Mutations in a nanobody designed against the helicase YoaA

The target was a segment of YoaA, a DinG family ATP-dependent helicase from Staphylococcus.

Target sequence: MGMATYAVVDLETTGNQLDFDDIIQIGITFVRNNQIIDTYHSMIRTNLEIPPFIQALTSIEENMLQQAPYFNQVAQEIYDKIKDCIFVAHNVDFDLNFIKKAFKDCNIQYRPKKVIDTLEIFKIAFPTDKSYH

Starting nanobody sequence: QVQLVESGGGLVQAGGSLRLSCAASGSIPSNYIIGWYRQAPGKQRELVAAIRDDGNPWYADSVKGRFTISRDNAKNTVYLQMNSLKPGDTAVYYCNLAYKYKGDVTQYWGQGTQVTVSS

Predicted structure:
């Protein structure tokens, strides 16, 4: 029986429309045996204009994105890190659908064998905690 | 669930000053921004200044150096100090509170307050 590795994924995007919005930041924490064993972080360059309101809200500076790789430049590295991991995210459908589409646009088919949504688990354990909003 | 109440608008001569207030109440989430938009007749609504819940401000180029946004966390109130006013600043000014979660943006709007700058 092998030890499972959890890839805890957190994405920032330009918006919520899968077909029209891009990932602009990706963070992944790798967990095995209840220990963080690795992390990954990258800003992701986009050709979309980011409205001033979104720049103000996210604190993502324009020069950070202009210096960042496009997703296709890091896609294989990210895929190799997560392909055998359990995919974990807070409100998981958002992050999963965006990363699947980003991979598909790079001709990579990402099919995690297990997906866990920490939002529902966290709400059950800590129902009054505002931090998971 | 969030209510925004603006005040402080009015008539002022060019070169004068006004201070707008936006009081926020209700179920205010974390990680939000409060901003002031303005809309002149026949023009699109434009963001002129905003301040995050951590106090970091943002200004449009057209108002930099003349407008100052600030917040009083104890009162959940945001202020827009408008100095060196010009006739081109004449507009209805709207307070907005916005937050973003997983690509979803939620916005709340005040009813607006008229600012009129006479020459």

The site on the target comprised a helical stretch from P52 to T58, the adjoining S59, a loop bearing G15 and N16, and a region running from H90 and N91 into a helix containing F94 and D95. Residues were numbered sequentially along each chain, without an antibody numbering scheme. All structures and effects were obtained by computation rather than by experiment. Each mutant was built on and compared with the best design so far, termed the baseline.

The first mutant combined K102A and G103D in the binder's CDR3. K102 had formed salt bridges with target D10 and D95, hydrogen bonded to the H90 backbone and lain against N91 and F94, while G103 had grazed T13, G15, N16 and F94. Carrying these mutations, the binder was predicted to be impaired in binding, and they were discarded. No reliable pose emerged. Removing a positive charge and adding a negative one near target aspartates was probably unfavorable, although the two effects were not separated.

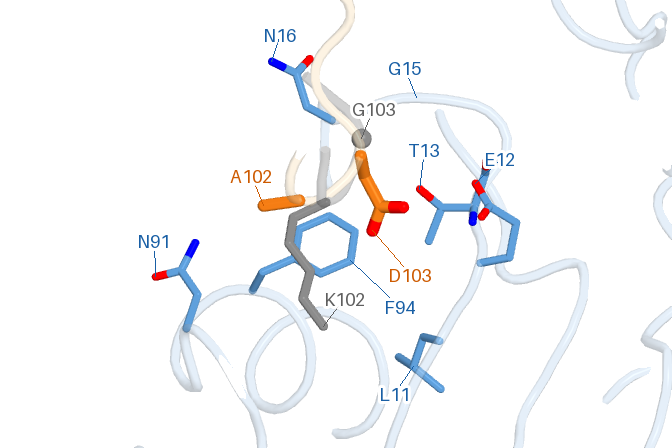
K102A and G103D near target T13, G15, N16, N91 and F94, with old side chains in gray, new ones in orange and target residues in blue. In every panel, a dashed line is a polar contact in that particular model; the text counts only contacts that most of the models share.

P29R replaced a proline in the binder's CDR1 that had no consistent contact with the target. The sequence containing it was predicted to bind more tightly and became the baseline. The arginine made no lasting contact either. Elsewhere, binder L47 met target P52, and binder K100 reached I54 while losing a hydrogen bond to the T13 backbone. The benefit may have been indirect, and the contacts did not clearly explain it.

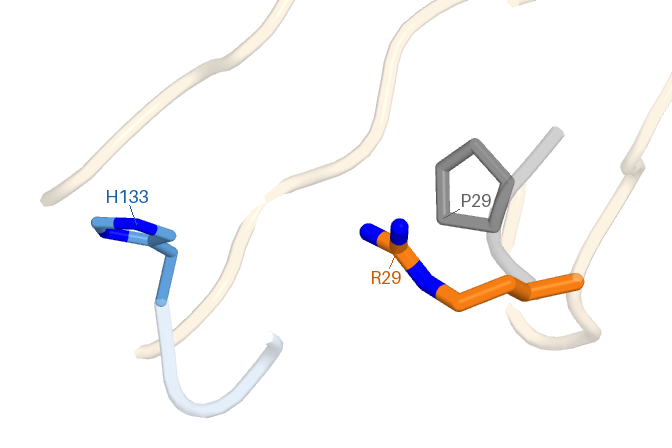
P29R shown with target H133.

I33W enlarged a CDR1 side chain of the binder that rested on target F53, A56 and L57. Following this mutation, the binder was expected to bind far less tightly, so isoleucine was retained. The complex could not be modelled with confidence, possibly because an indole was too bulky for the space against the helix.

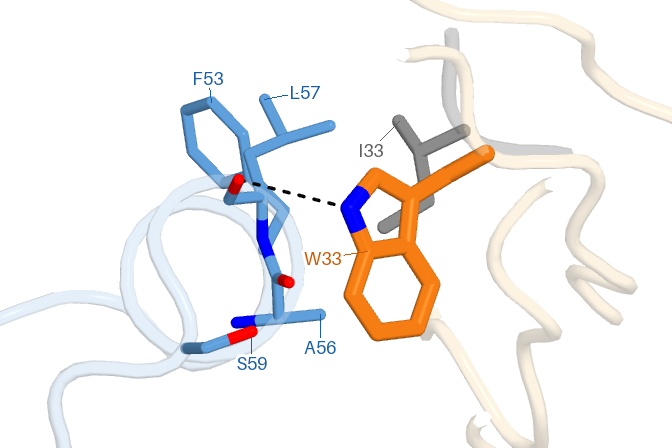
I33W beside target F53, A56, L57 and S59.

R52Q altered an arginine in the binder's CDR2 that lay along target L57 and hydrogen bonded to its backbone and to S59. With glutamine, modelled binding was impaired, and the baseline stood. Q52 hydrogen bonded to S59 and the backbones of A56 and L57, but no longer lay along L57. Hydrogen bonds alone apparently could not replace arginine's length or charge.

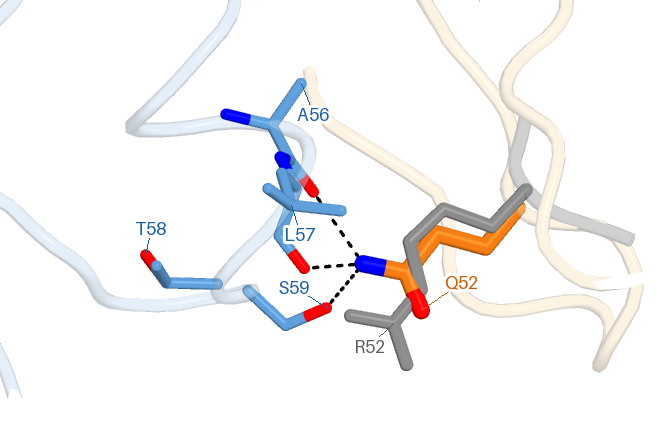
R52Q with target A56, L57, T58 and S59.

N56L, also in CDR2, replaced a binder asparagine that hydrogen bonded to target S59. The sequence containing it bound with essentially unchanged predicted tightness and was not adopted. Leucine only brushed S59, while the backbone of binder G103 gained a hydrogen bond to target N16. The asparagine's bond seemed dispensable, perhaps because binder R52 also engaged S59.

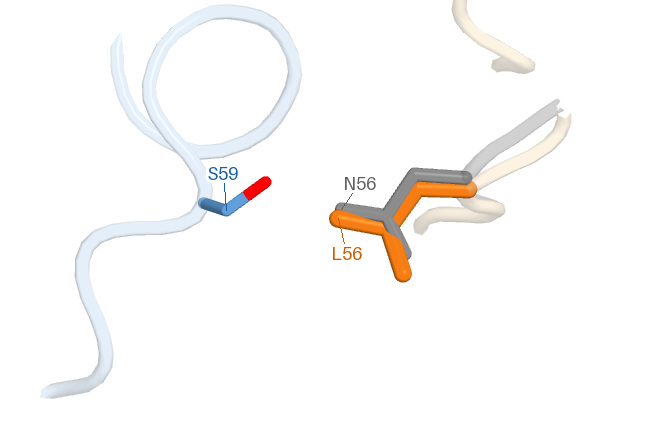
N56L next to target S59.

W58L and Y101W were introduced together. Binder W58, in CDR2, had covered target P52, Q55 and A56, and Y101, in CDR3, had leaned on H90 and N91 with a hydrogen bond to H90. Following the pair, the binder was expected to bind less tightly, and neither was kept. No dependable pose was found. A smaller surface against the helix or a larger ring beside H90 could each have been responsible.

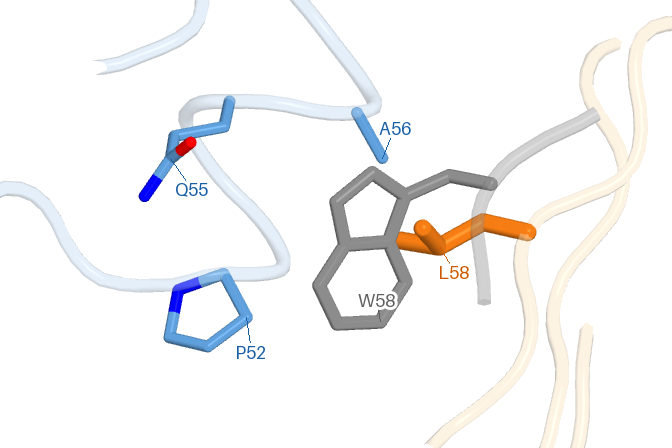
W58L facing target P52, Q55 and A56.

D104G removed a CDR3 side chain of the binder that hydrogen bonded to target N16. Carrying it, the binder was about unchanged in predicted binding, and aspartate remained. Glycine scarcely reached N16, and binder Y101 lost its hold on H90. However, the backbones of binder K102 and G103 gained hydrogen bonds to target N91 and N16, respectively, which suggested that rearrangement of the loop offset the losses.

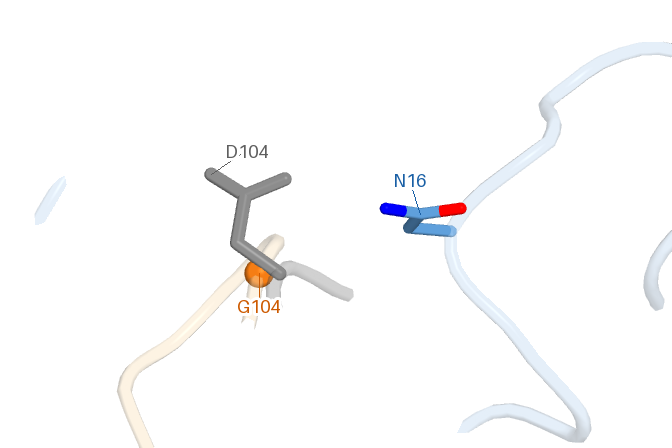
D104G near target N16.

I33S and N56G shortened the binder side chains that met target F53, A56 and L57 and hydrogen bonded to S59, respectively. The sequence containing both was computed to bind about as tightly as the baseline, which was left in place. S33 touched only L57, and G56 had no stable contact. Binder K100 gained contacts with target T13 and T58, and V105 with L57, although A98 left F53. Position 33 thus appeared to accept shrinkage more readily than enlargement, at least alongside N56G.

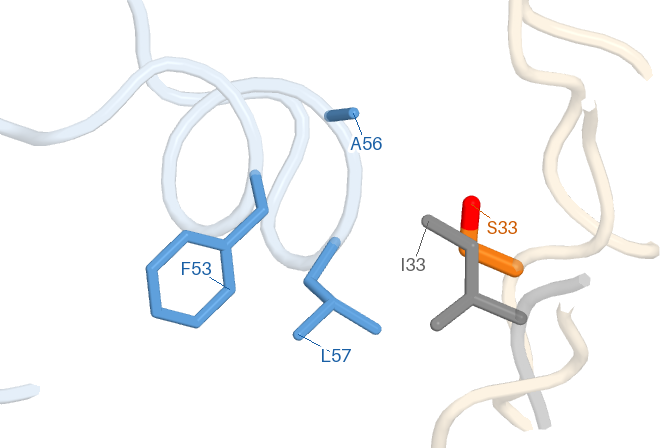
I33S with target F53, A56 and L57.

G103F placed an aromatic ring in the binder's CDR3, where glycine had skimmed target T13, G15, N16 and F94. Following this mutation, the binder was expected to bind more tightly, and it became the baseline. F103 settled against target N91 and F94. Burial of nonpolar surface probably outweighed the accompanying losses, namely the contacts of binder K100 with I54 and Y101 with N91, and the K102 hydrogen bond to H90.

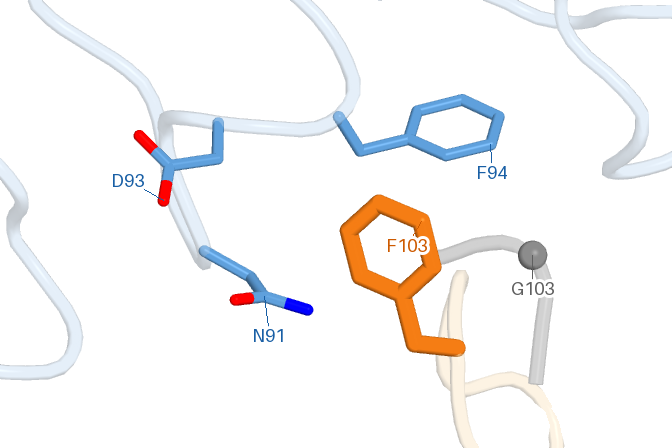
G103F near target N91, D93 and F94, with the old binder laid onto the new pose.

K100Y and V105W were then combined in CDR3. In the baseline, binder K100 rested on target L57 and V105 lay just within reach of N16. Carrying both, the binder was improved in predicted binding, and the pair was carried forward. Y100 lay against target F53 and L57, and W105 spanned G15, N16 and F53. Binder I33 and A98 withdrew from F53 as L47 reached it, while Y101 and K102 recovered their lost contacts. The large rings probably covered this hydrophobic face more fully, but neither could be credited alone.

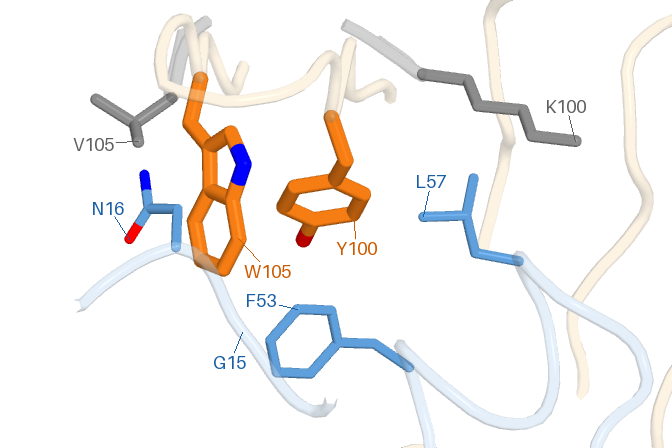
K100Y and V105W with target G15, N16, F53 and L57, the old binder laid onto the new pose.

K102T changed the binder lysine that paired with target D95, hydrogen bonded to the H90 backbone and ran along N91 and F94. The sequence containing it was predicted to bind much more loosely and was rejected. Threonine kept only a marginal contact with N91, and the hydrogen bonds from binder R52 to S59 and Y101 to H90 also disappeared. A short, neutral side chain presumably could neither span F94 nor complement D95.

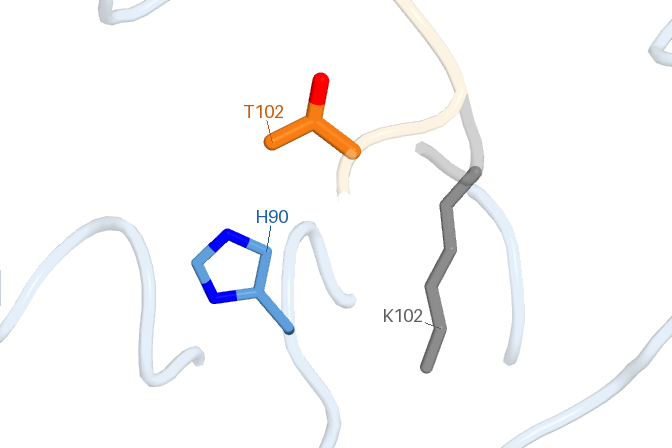
K102T shown with target H90, the old binder laid onto the new pose.

S30A altered a serine in the binder's CDR1 with no persistent target contact. Following it, the binder was expected to bind about as tightly as the baseline, and serine was kept. Alanine likewise stayed clear of the target, consistent with a position outside the interface.

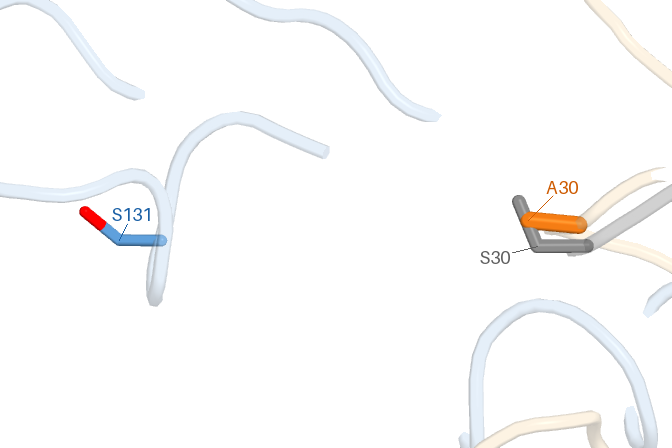
S30A shown with target S131.

Y100F and D104P were made together in CDR3, where binder Y100 lay on target F53 and L57 and D104 now only grazed N91. Carrying them, the binder was severely impaired in modelled binding, and both were dropped. F100 retained L57 but not F53, and P104 made no regular contact. Binder R52, K102 and F103 lost hydrogen bonds to target S59, H90 and N16, respectively. Since glycine had been tolerated at position 104 in an earlier baseline, proline may have distorted the loop, but a role for the tyrosine hydroxyl could not be excluded.

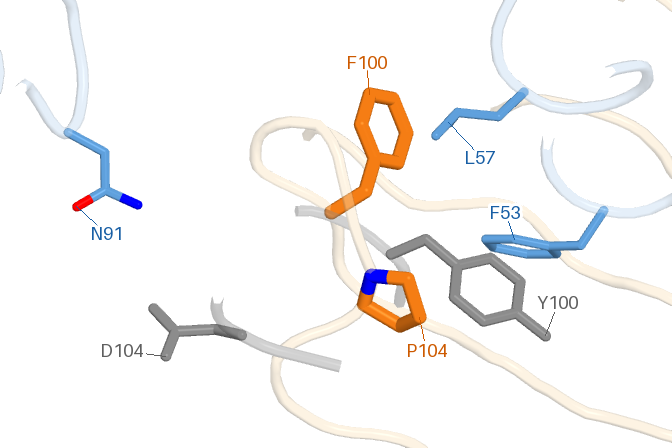
Y100F and D104P with target F53, L57 and N91.

Y101D replaced the binder tyrosine that hydrogen bonded to target H90 and rested against H90 and N91. The sequence containing it was computed to bind far more loosely, leaving the baseline unchanged. Aspartate did not engage the target, and the pose shifted, separating binder Y100 from F53 and breaking the R52 bond to S59. The tyrosine had probably helped to position the loop, which a short acidic group could not do.

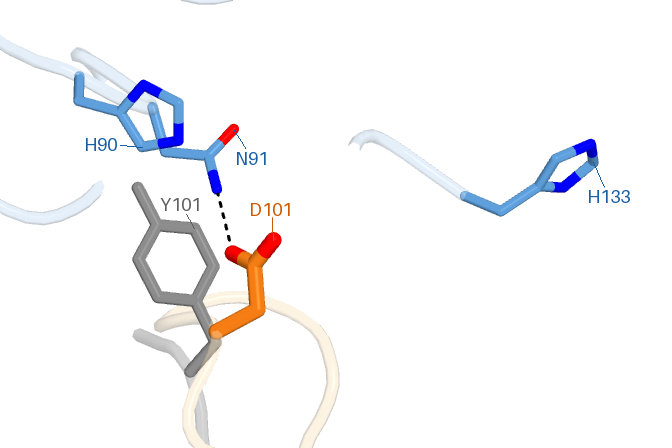
Y101D with target H90, N91 and H133.

F103H exchanged one ring for another in CDR3. In this baseline, binder F103 lay against target N16 and F94, with its backbone hydrogen bonded to N16. Following the exchange, the binder was expected to bind much less tightly, and phenylalanine stayed. Histidine touched F94 but lost N16, and binder Y101 parted from N91. The more polar ring seemed poorly suited to the nonpolar surface at F94.

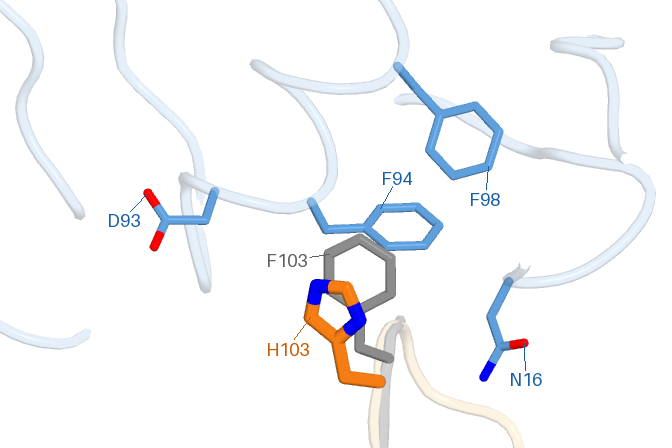
F103H with target N16, D93, F94 and F98.

F103G removed the same binder side chain from its place against target N16 and F94. Carrying this reversion, the binder was impaired in predicted binding, and it was not retained. The backbone bond to N16 survived, but the F94 contact was lost and binder W105 left G15 and N16, suggesting that F103 also supported the tryptophan. Glycine cost less than histidine, perhaps because it buried no polar side chain.

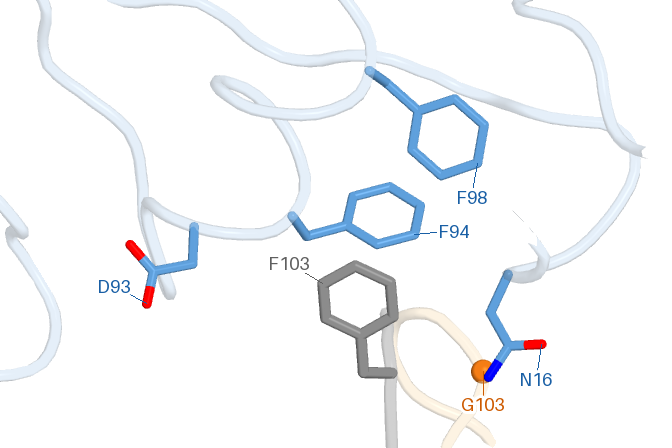
F103G with target N16, D93, F94 and F98.

R52L replaced the binder arginine that ran along target L57 and hydrogen bonded to its backbone and to S59. The sequence containing it was predicted to bind far more loosely and was set aside. Leucine made only glancing contact with A56 and L57, and the bonds from binder N56 to S59 and F103 to N16 were lost. Together with the milder effect of glutamine in an earlier baseline, this suggested a need for both reach and hydrogen bond donors.

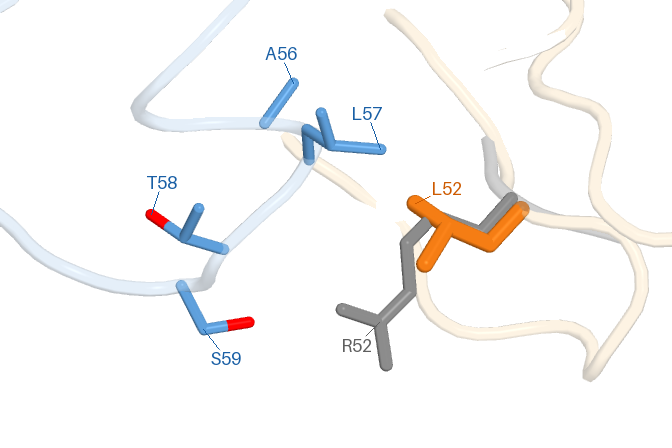
R52L with target A56, L57, T58 and S59.

Y101P and K102D altered adjacent CDR3 residues of the binder, both of which had engaged target H90 and N91, with K102 also reaching F94 and D95. Following these mutations, the binder was expected to bind much less tightly, and the baseline was kept. P101 had no sustained contact, and D102 offered only a backbone hydrogen bond to N91. Loss of the ring, a constrained backbone and charge reversal near D95 may all have contributed.

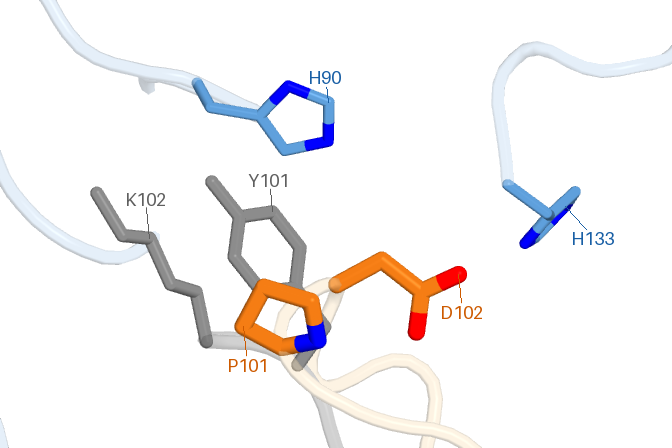
Y101P and K102D with target H90 and H133, the old binder laid onto the new pose.

The best design overall carried P29R, K100Y, G103F and V105W. Its interface was modelled with confidence, and it was predicted to bind far more tightly than the starting nanobody.

Final nanobody sequence: QVQLVESGGGLVQAGGSLRLSCAASGSIRSNYIIGWYRQAPGKQRELVAAIRDDGNPWYADSVKGRFTISRDNAKNTVYLQMNSLKPGDTAVYYCNLAYYYKFDWTQYWGQGTQVTVSS

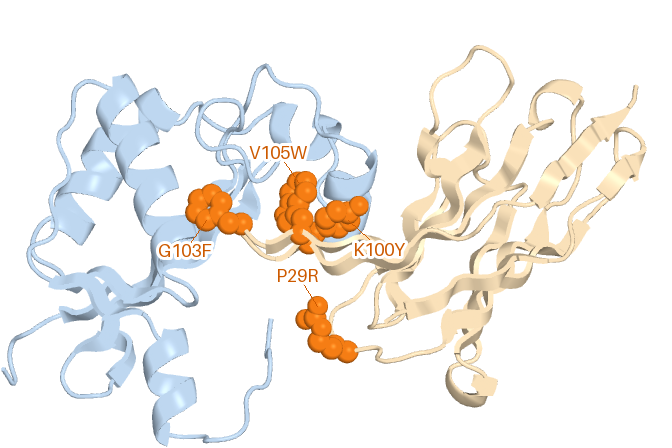
The final complex, with the target in pale blue, the binder in pale orange and side chains that differ from the start as orange spheres.

Taken together, the predictions favored an aromatic CDR3 surrounding a long, positively charged side chain. Binder Y101 met target H90 and N91, K102 paired with D95, and F103 covered F94 and N16, while Y100 and W105, supported only as a pair, enclosed F53. In CDR2, arginine was preferred at position 52 for reaching target L57 and S59, and W58 covered the helix with framework L47, although its contribution was never isolated. Arginine at binder position 29 was favored for unclear reasons, whereas positions 30, 56 and 104 tolerated some small or nonpolar replacements. The predictions argued against great bulk at binder position 33, shorter neutral side chains at 52 and 102, aspartate at 101, and histidine or glycine at 103. They also disfavored every combination tested that brought proline or a new acidic residue into CDR3.